Interviewer: The target is fumarylacetoacetate hydrolase from Pseudomonadota: MFFCKPADALVTEDRPVRYPLATEQLHHEVELVVALKSGGVNILEAEADNCIFGYAVGIDLTRRDLQAEAKRSGRPWDLAKSFDESAPLGTIVPRKRIKLNSKSSISLSVNGLNRQLGTLGEMIWNVDEIIQVLSSFYRLQAGDLIFMGTPSGVGPLLPGDDVDASIQGLPPIALRVLERD

The starting minibinder is: MDRYERLSRIASRARATGSVAAVRAATARIMALLEADGEPVDTSRMSPDLLGALRDPEVGGPAYRQ

Backbone model:
């Protein structure tokens, strides 16, 4: 299932995130983020690289209890995924400065303890395949950000937690979770 | 004027027109300028209007193999 986060969902590095409303189960999900320099519809996998500006580390913050309720009721996941400050985003590195590959690691730790660890090769669909699939549903555009999915080990965050997320070759993110207002 | 302030002005001018086509064109120009510059893009230095040019993120891609 695909969904959009609004621009207000993006949080840049060095800015803490407040524990969000309406949940007791905020979960982390470290993800590769792909930034597009161009787009279109029905983009072929073989041509997908032409659309890529670069990459960043991102975190797809999820209200897991709301997601479970939406799944049980067959409703959209928007409330679980699309909320204020739900998409921490790191420095975007132009594609020409870095080549990611299937062995590049992706990881997240909470308070210095590893929670997620994987490689980009463990994704079911790679970047080119995702661009092809998404462009069959949406017109992709320059400036679009694609969050590629997360490895195993998703789990809870609490107020006061320090989160560090990294992908080999990209600048990492550090994130602090604050109390709810 | 630094690169982020210049790019922010491009984004803000396009938004002020109320035109979807103008916003799309401005975002394409912003990305082309960032690519020509070739430097990493420090998102913490982007204004709300400039960060908003990246406003159509797609989240919830496929799961990882277990």
């Amino acid at each position: 299932m695909f969904f959009c986060k609004p621009a207000d969902a993006l949080v840049t590095e060095d800015r803490p995130v407040r524990y969000p409303l309406a949940t007791e189960q905020l979960h982390h999900e470290v993800e590769l983020v792909v930034a597009l320099k161009s787009g279109g519809v029905n983009i072929l996998e073989a041509e997908a690289d032409n659309c890529i500006f670069g990459y960043a580390v991102g975190i797809d913050l999820t209200r897991r209890d709301l997601q479970a309720e939406a799944k049980r009721s067959g409703r959209p996941w928007d409330l679980a995924k699309s909320f204020d400050e739900s998409a921490p985003l790191g420095t975007i590195v132009p594609r020409k400065r870095i080549k990611l590959n299937s062995k590049s690691s992706i990881s997240l730790s909470v308070n210095g303890l590893n929670r997620q660890l994987g490689t980009l090769g463990e994704m079911i669909w790679n970047v080119d395949e995702i661009i092809q699939v998404l462009s069959s549903f949406y017109r992709l555009q320059a400036g679009d950000l694609i969050f590629m999915g997360t490895p195993s080990g998703v789990g809870p965050l609490l107020p006061g937690d320090d989160v560090d997320a990294s992908i080999q070759g990209l600048p990492p993110i550090a994130l602090r979770v604050l109390e709810r207002d | 004027m630094d690169r982020y302030e210049r790019l922010s002005r491009i984004a803000s001018r396009a938004r002020a027109t109320g035109s979807v086509a103008a916003v799309r064109a401005a975002t394409a120009r912003i990305m082309a300028l960032l690519e020509a510059d070739g430097e990493p893009v420090d998102t913490s230095r982007m204004s709300p209007d400039l960060l908003g040019a990246l406003r159509d993120p797609e989240v919830g891609g496929p799961a990882y193999r277990q």

Where does it sit?

Designer: Its second helix and the following loop lie against target Lys37, Phe53, Ile92 and Arg97. A short strand runs near target Phe3, Lys5 and Phe147, and the tail reaches the region around Met123. All structures and outcomes here are model predictions, so experiments might show something different.

Interviewer: What does the binder mutation E35K do?

Designer: Computed binding goes down sharply. Helical Glu35 rests against target Phe53 and forms a salt bridge with Lys37. Lysine would replace that attraction with repulsion, which may be why no reliable complex emerges.

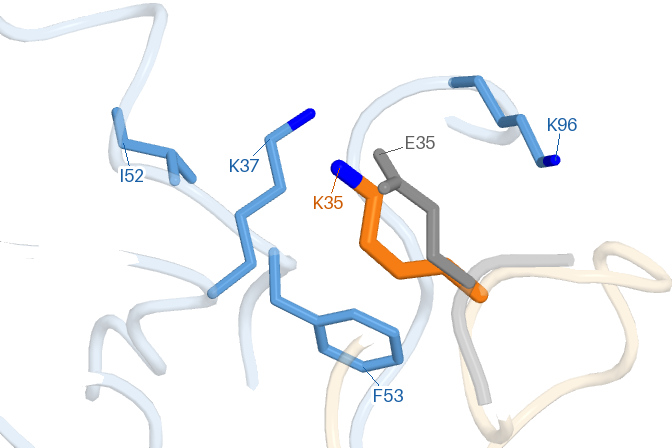
E35K near target Lys37, Phe53 and Lys96, with the old side chain gray, the new one orange and target residues blue. Dashes in these pictures mark polar contacts in a single prediction; the text counts only contacts that most of the models share.

Interviewer: And D42T?

Designer: Predicted binding is greatly reduced. Loop residue Asp42 lies near the like charge of target Glu13, so a neutral replacement looks sensible. Yet the variant has no dependable placement, and the contacts don't explain why.

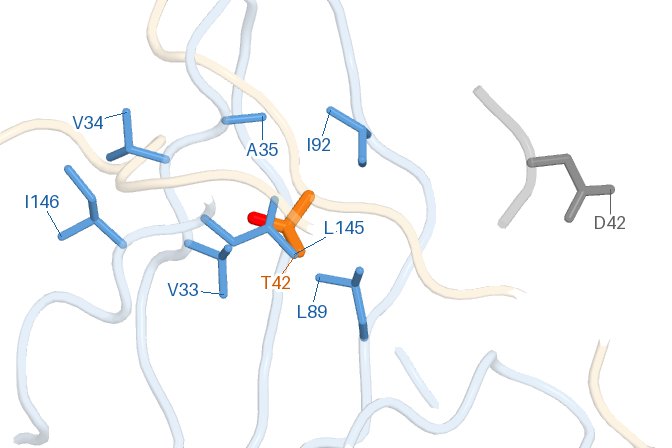
D42T with target Leu89, Ile92 and Leu145.

Interviewer: What about E35Q with E39L?

Designer: The pair is expected to reduce affinity severely. It removes the charges that pair with target Lys37 and, from loop residue Glu39, with Arg97. The binding arrangement becomes uncertain, and either loss could be responsible.

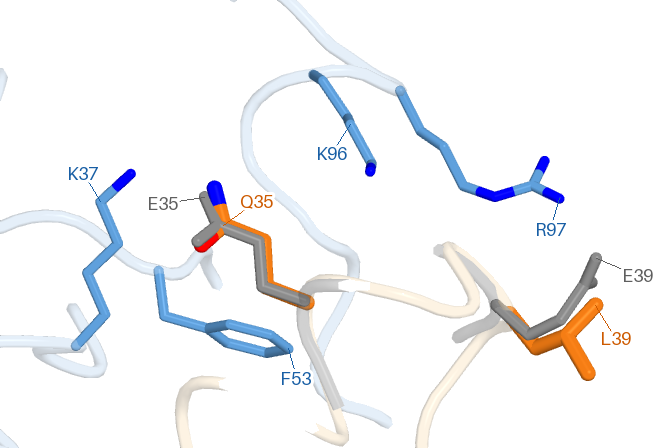
E35Q and E39L with target Lys37, Phe53 and Arg97.

Interviewer: Suppose E35Q comes with Y64N.

Designer: The predicted effect is strongly negative, with no trustworthy complex. Besides neutralizing Glu35, this step removes the tail's Tyr64 ring, which lies against target Ile106, Met123 and Gly149 through Pro151. Their effects can't be separated.

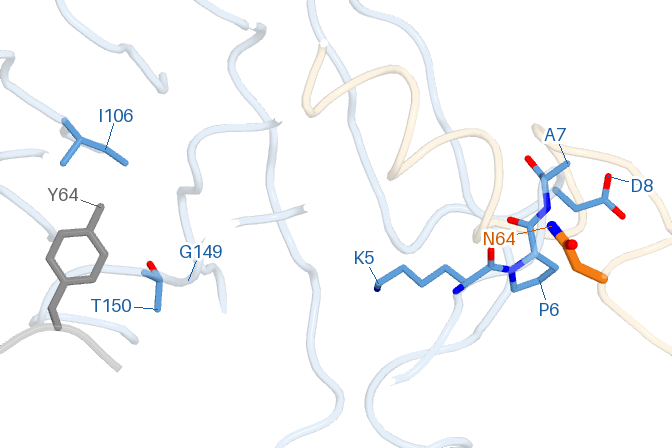
Y64N with target Ile106, Gly149 and Thr150.

Interviewer: How does Y64K fare alone?

Designer: Computed binding drops steeply, and the binder's position is unresolved. A flexible, charged lysine is probably a poor substitute for a broad ring on this partly nonpolar patch.

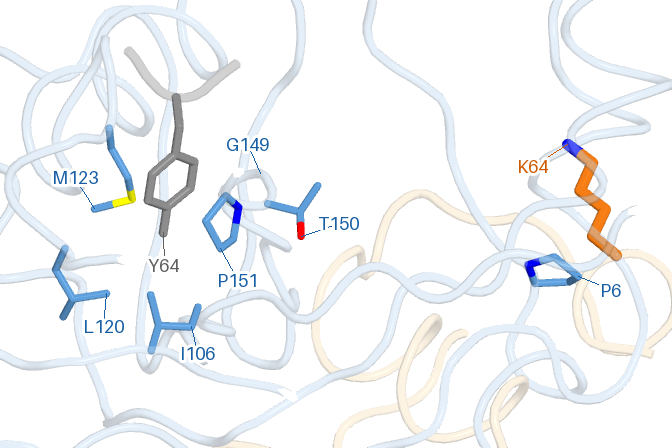
Y64K with target Ile106, Met123 and Pro151.

Interviewer: Back in the loop, what about D42M?

Designer: Predicted binding is much reduced, again without a reliable placement. Like threonine, methionine removes the charge near target Glu13, so relieving that repulsion is apparently not enough.

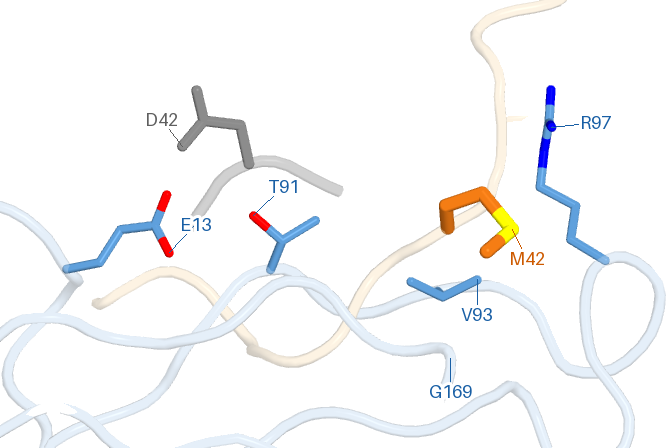
D42M with target Glu13, Thr91 and Arg97.

Interviewer: And V41A next door?

Designer: It is expected to reduce affinity greatly. Val41 touches target Phe53 while its backbone hydrogen-bonds to that of Ile92. Alanine offers less nonpolar surface, plausibly too little to hold the loop, and no convincing complex forms.

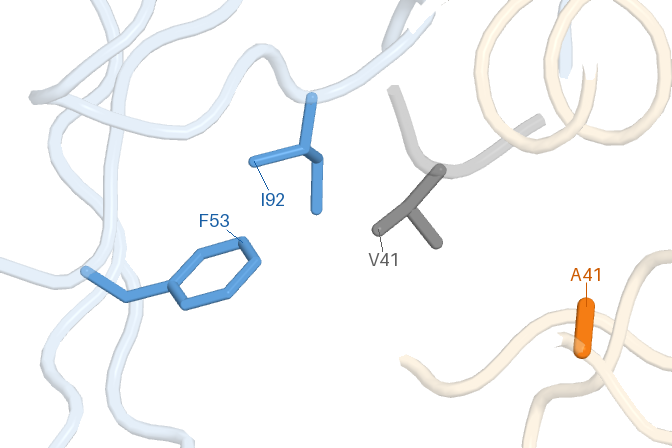
V41A with target Phe53 and Ile92.

Interviewer: What happens with Y64H?

Designer: The predicted effect is heavily negative, leaving the docking uncertain. Histidine keeps a ring, but a smaller, more polar one that may cover the patch around target Met123 poorly.

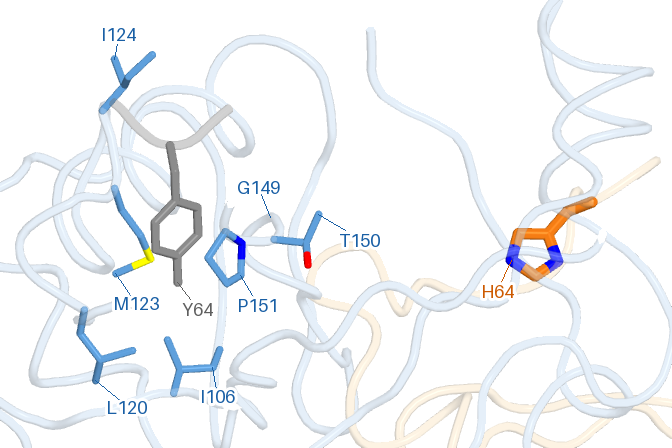
Y64H with target Ile106, Met123 and Pro151.

Interviewer: And G52R together with Y64E?

Designer: Computed binding falls a long way, with no clear placement. Gly52, in the third helix, only grazes target Ala7. Arginine adds bulk there while glutamate replaces the tail's ring, so neither can be singled out.

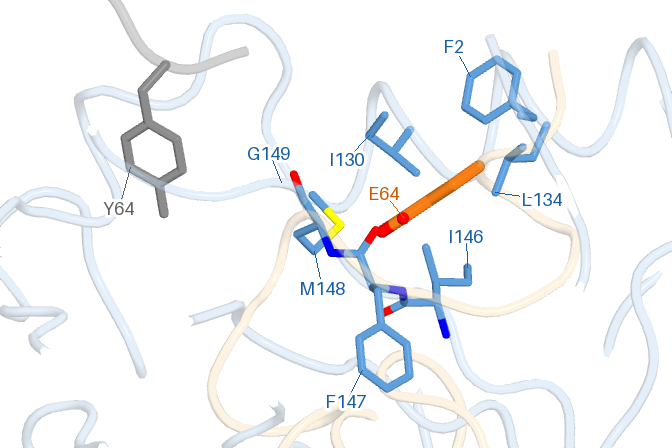
Y64E with target Phe147, Met148 and Gly149.

Interviewer: What does G38N do?

Designer: Predicted binding is improved, making this the current lead. Gly38, just past the second helix, hydrogen-bonds to target Arg97 through its backbone. Asparagine keeps that bond and lays its side chain against the arginine. Binder Glu35 also gains a salt bridge to target Lys96, and Pro62 reaches target Met1. Asparagine tolerates glycine-like turn shapes, which may let it add contact without disrupting the loop.

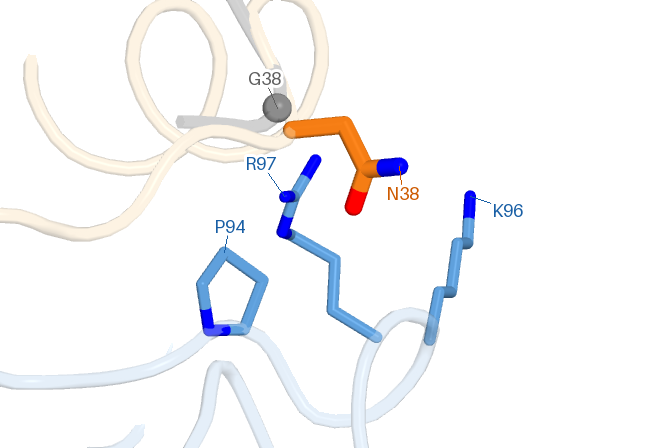
G38N with target Pro94, Lys96 and Arg97.

Interviewer: On that background, what about Y64W?

Designer: Predicted binding is essentially unchanged, so tyrosine stays. In the current lead it touches target Met123, Gly149 and Thr150. Tryptophan spreads further, to residues including Ile106 and Pro151, and hydrogen-bonds to the Gly149 backbone. A large aromatic seems to suffice, with no evident reward for extra coverage.

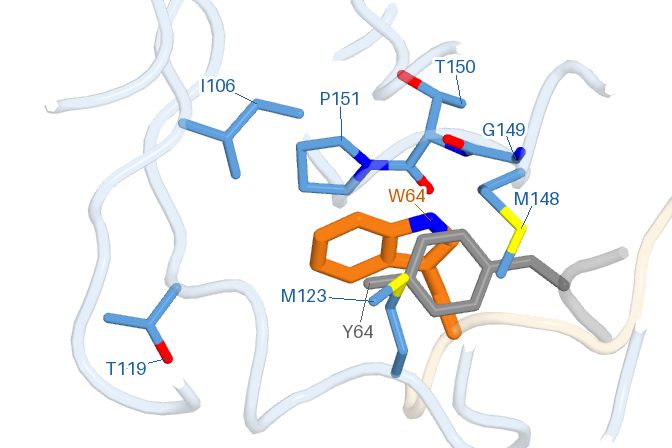
Y64W with target Ile106, Met123 and Gly149.

Interviewer: And M31F?

Designer: The predicted effect is about neutral, and methionine is retained. From the second helix, both side chains touch target Lys37, Phe53 and Gly143. Binder Thr27 takes over the contact with target Ala142, while Thr43, Leu51 and Leu54 lose some packing. The gains and losses may cancel.

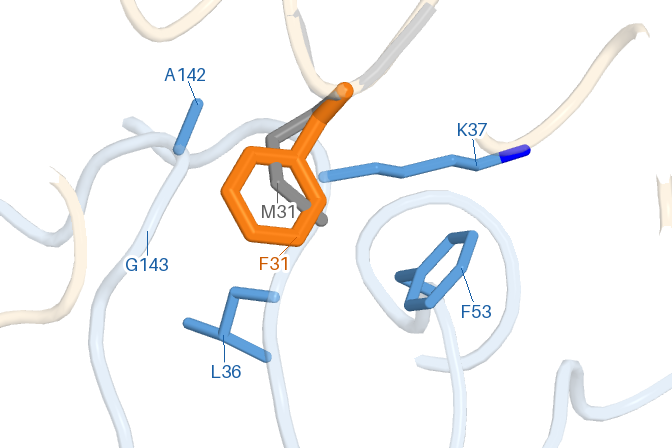
M31F with target Lys37, Phe53 and Ala142.

Interviewer: How about T43Y?

Designer: Computed binding goes down drastically. Loop residue Thr43 nestles among target Thr12, Leu89 and Ile92, hydrogen-bonding to the Leu89 backbone. Tyrosine is probably too large for that space, though the resulting complex is too uncertain to tell.

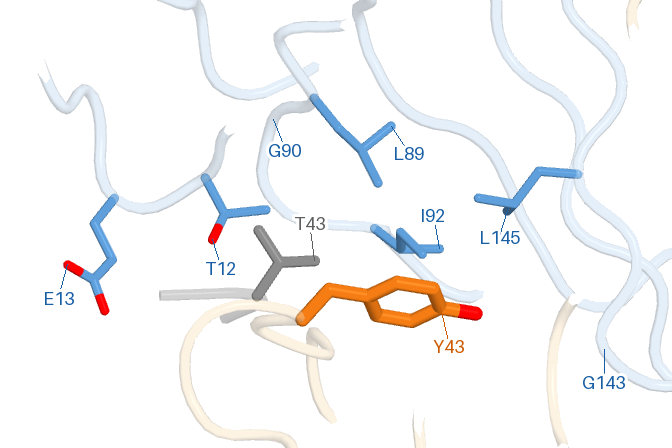
T43Y with target Thr12, Leu89 and Ile92.

Interviewer: What about V41T with G61I?

Designer: Together they are expected to reduce affinity greatly, and no dependable structure results. Threonine puts a hydroxyl beside target Phe53. Isoleucine restricts the loop at Gly61, which only brushes target Phe2, Phe3 and Phe147. Either could contribute.

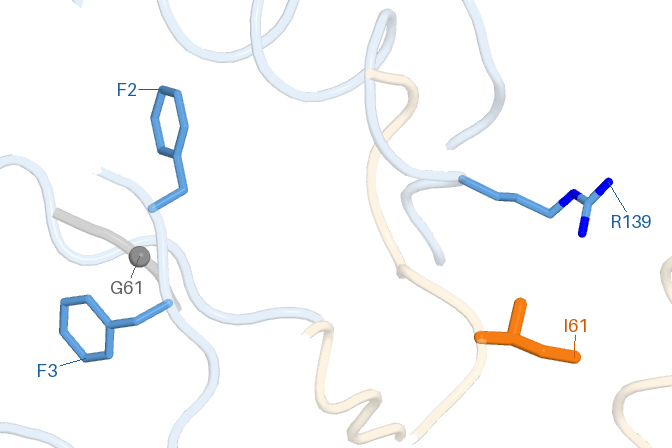
G61I with target Phe2, Phe3 and Arg139.

Interviewer: And E58V?

Designer: The predicted effect is positive, and it joins G38N in the current lead. Strand residue Glu58 makes only faint contact with target Tyr138, Arg139 and Asp144. Valine sits against Leu134 and forms backbone hydrogen bonds with Leu145 and Phe147. Binder Pro57 now pairs with the target Lys5 backbone, although Pro62 leaves Met1. Valine's preference for strands probably helps the binder pair with the target's sheet.

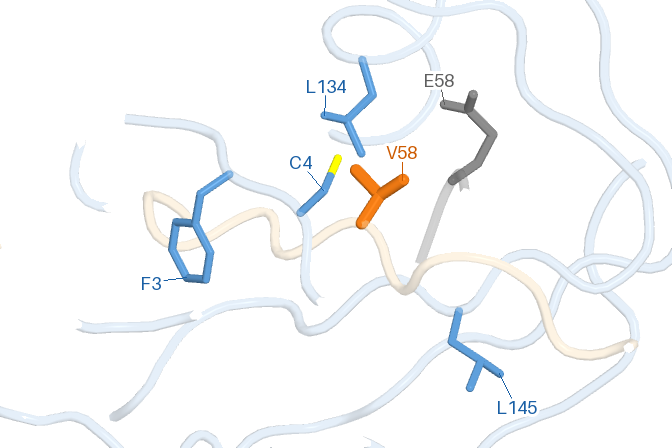
E58V with target Phe3, Leu134 and Leu145.

Interviewer: What do D42H and P57I do together?

Designer: They are expected to enhance affinity, and both enter the current lead. Asp42 scarcely meets target Thr91, whereas histidine hydrogen-bonds to it, and neighboring Thr43 gains hydrogen bonds to target Glu13. Pro57 lies against target Lys5, Leu10 and Phe147. Isoleucine instead takes over Val58's contact with Leu134 and its pairing with Leu145 and Phe147, so the strand slips by a residue. Unlike proline, isoleucine has a backbone NH to donate, which may allow this. Neither mutation can be credited alone.

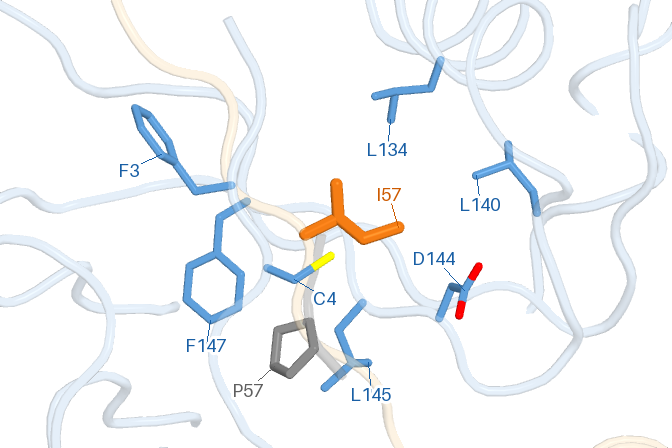
P57I with target Leu134, Leu145 and Phe147.

Interviewer: And V41T by itself?

Designer: Predicted binding is reduced, so valine stays. Threonine keeps the backbone bond to target Ile92 but loses contact with Phe53, while contacts in the tail shuffle. Taken with V41A, this suggests the position needs both valine's size and its nonpolar character.

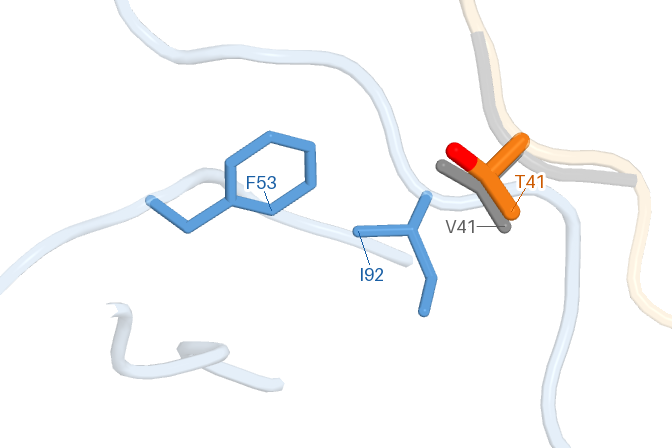
V41T with target Phe53 and Ile92.

Interviewer: Which design comes out best?

Designer: The one carrying G38N, D42H, P57I and E58V, with a confidently modelled interface and predicted binding far better than at the start: MDRYERLSRIASRARATGSVAAVRAATARIMALLEADNEPVHTSRMSPDLLGALRDIVVGGPAYRQ

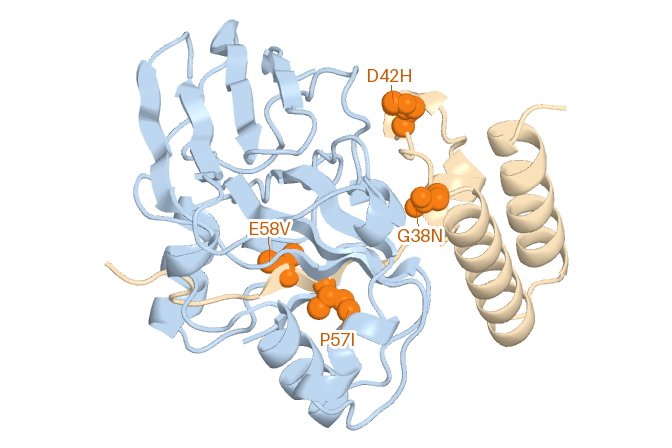
The final complex, with the target pale blue, the binder pale orange and the changed side chains as orange spheres.

Interviewer: So what does this target want from a binder?

Designer: The predictions favor nonpolar side chains around target Phe53: valine at binder position 41, and methionine or phenylalanine at 31. They favor Glu35 facing target Lys37 and Lys96, with Asn38 and Glu39 beside Arg97, though Glu39 is never changed alone. The loop does well with compact Thr43, and with His42, at least alongside Ile57.

They also favor branched, nonpolar residues at 57 and 58, in a strand pairing with target Phe3, Lys5, Leu145 and Phe147, and a large aromatic at 64 by target Met123. They argue against a positive charge at 35, a smaller or polar residue at 41, threonine or methionine at 42, a bulky ring at 43, and smaller or charged replacements at 64.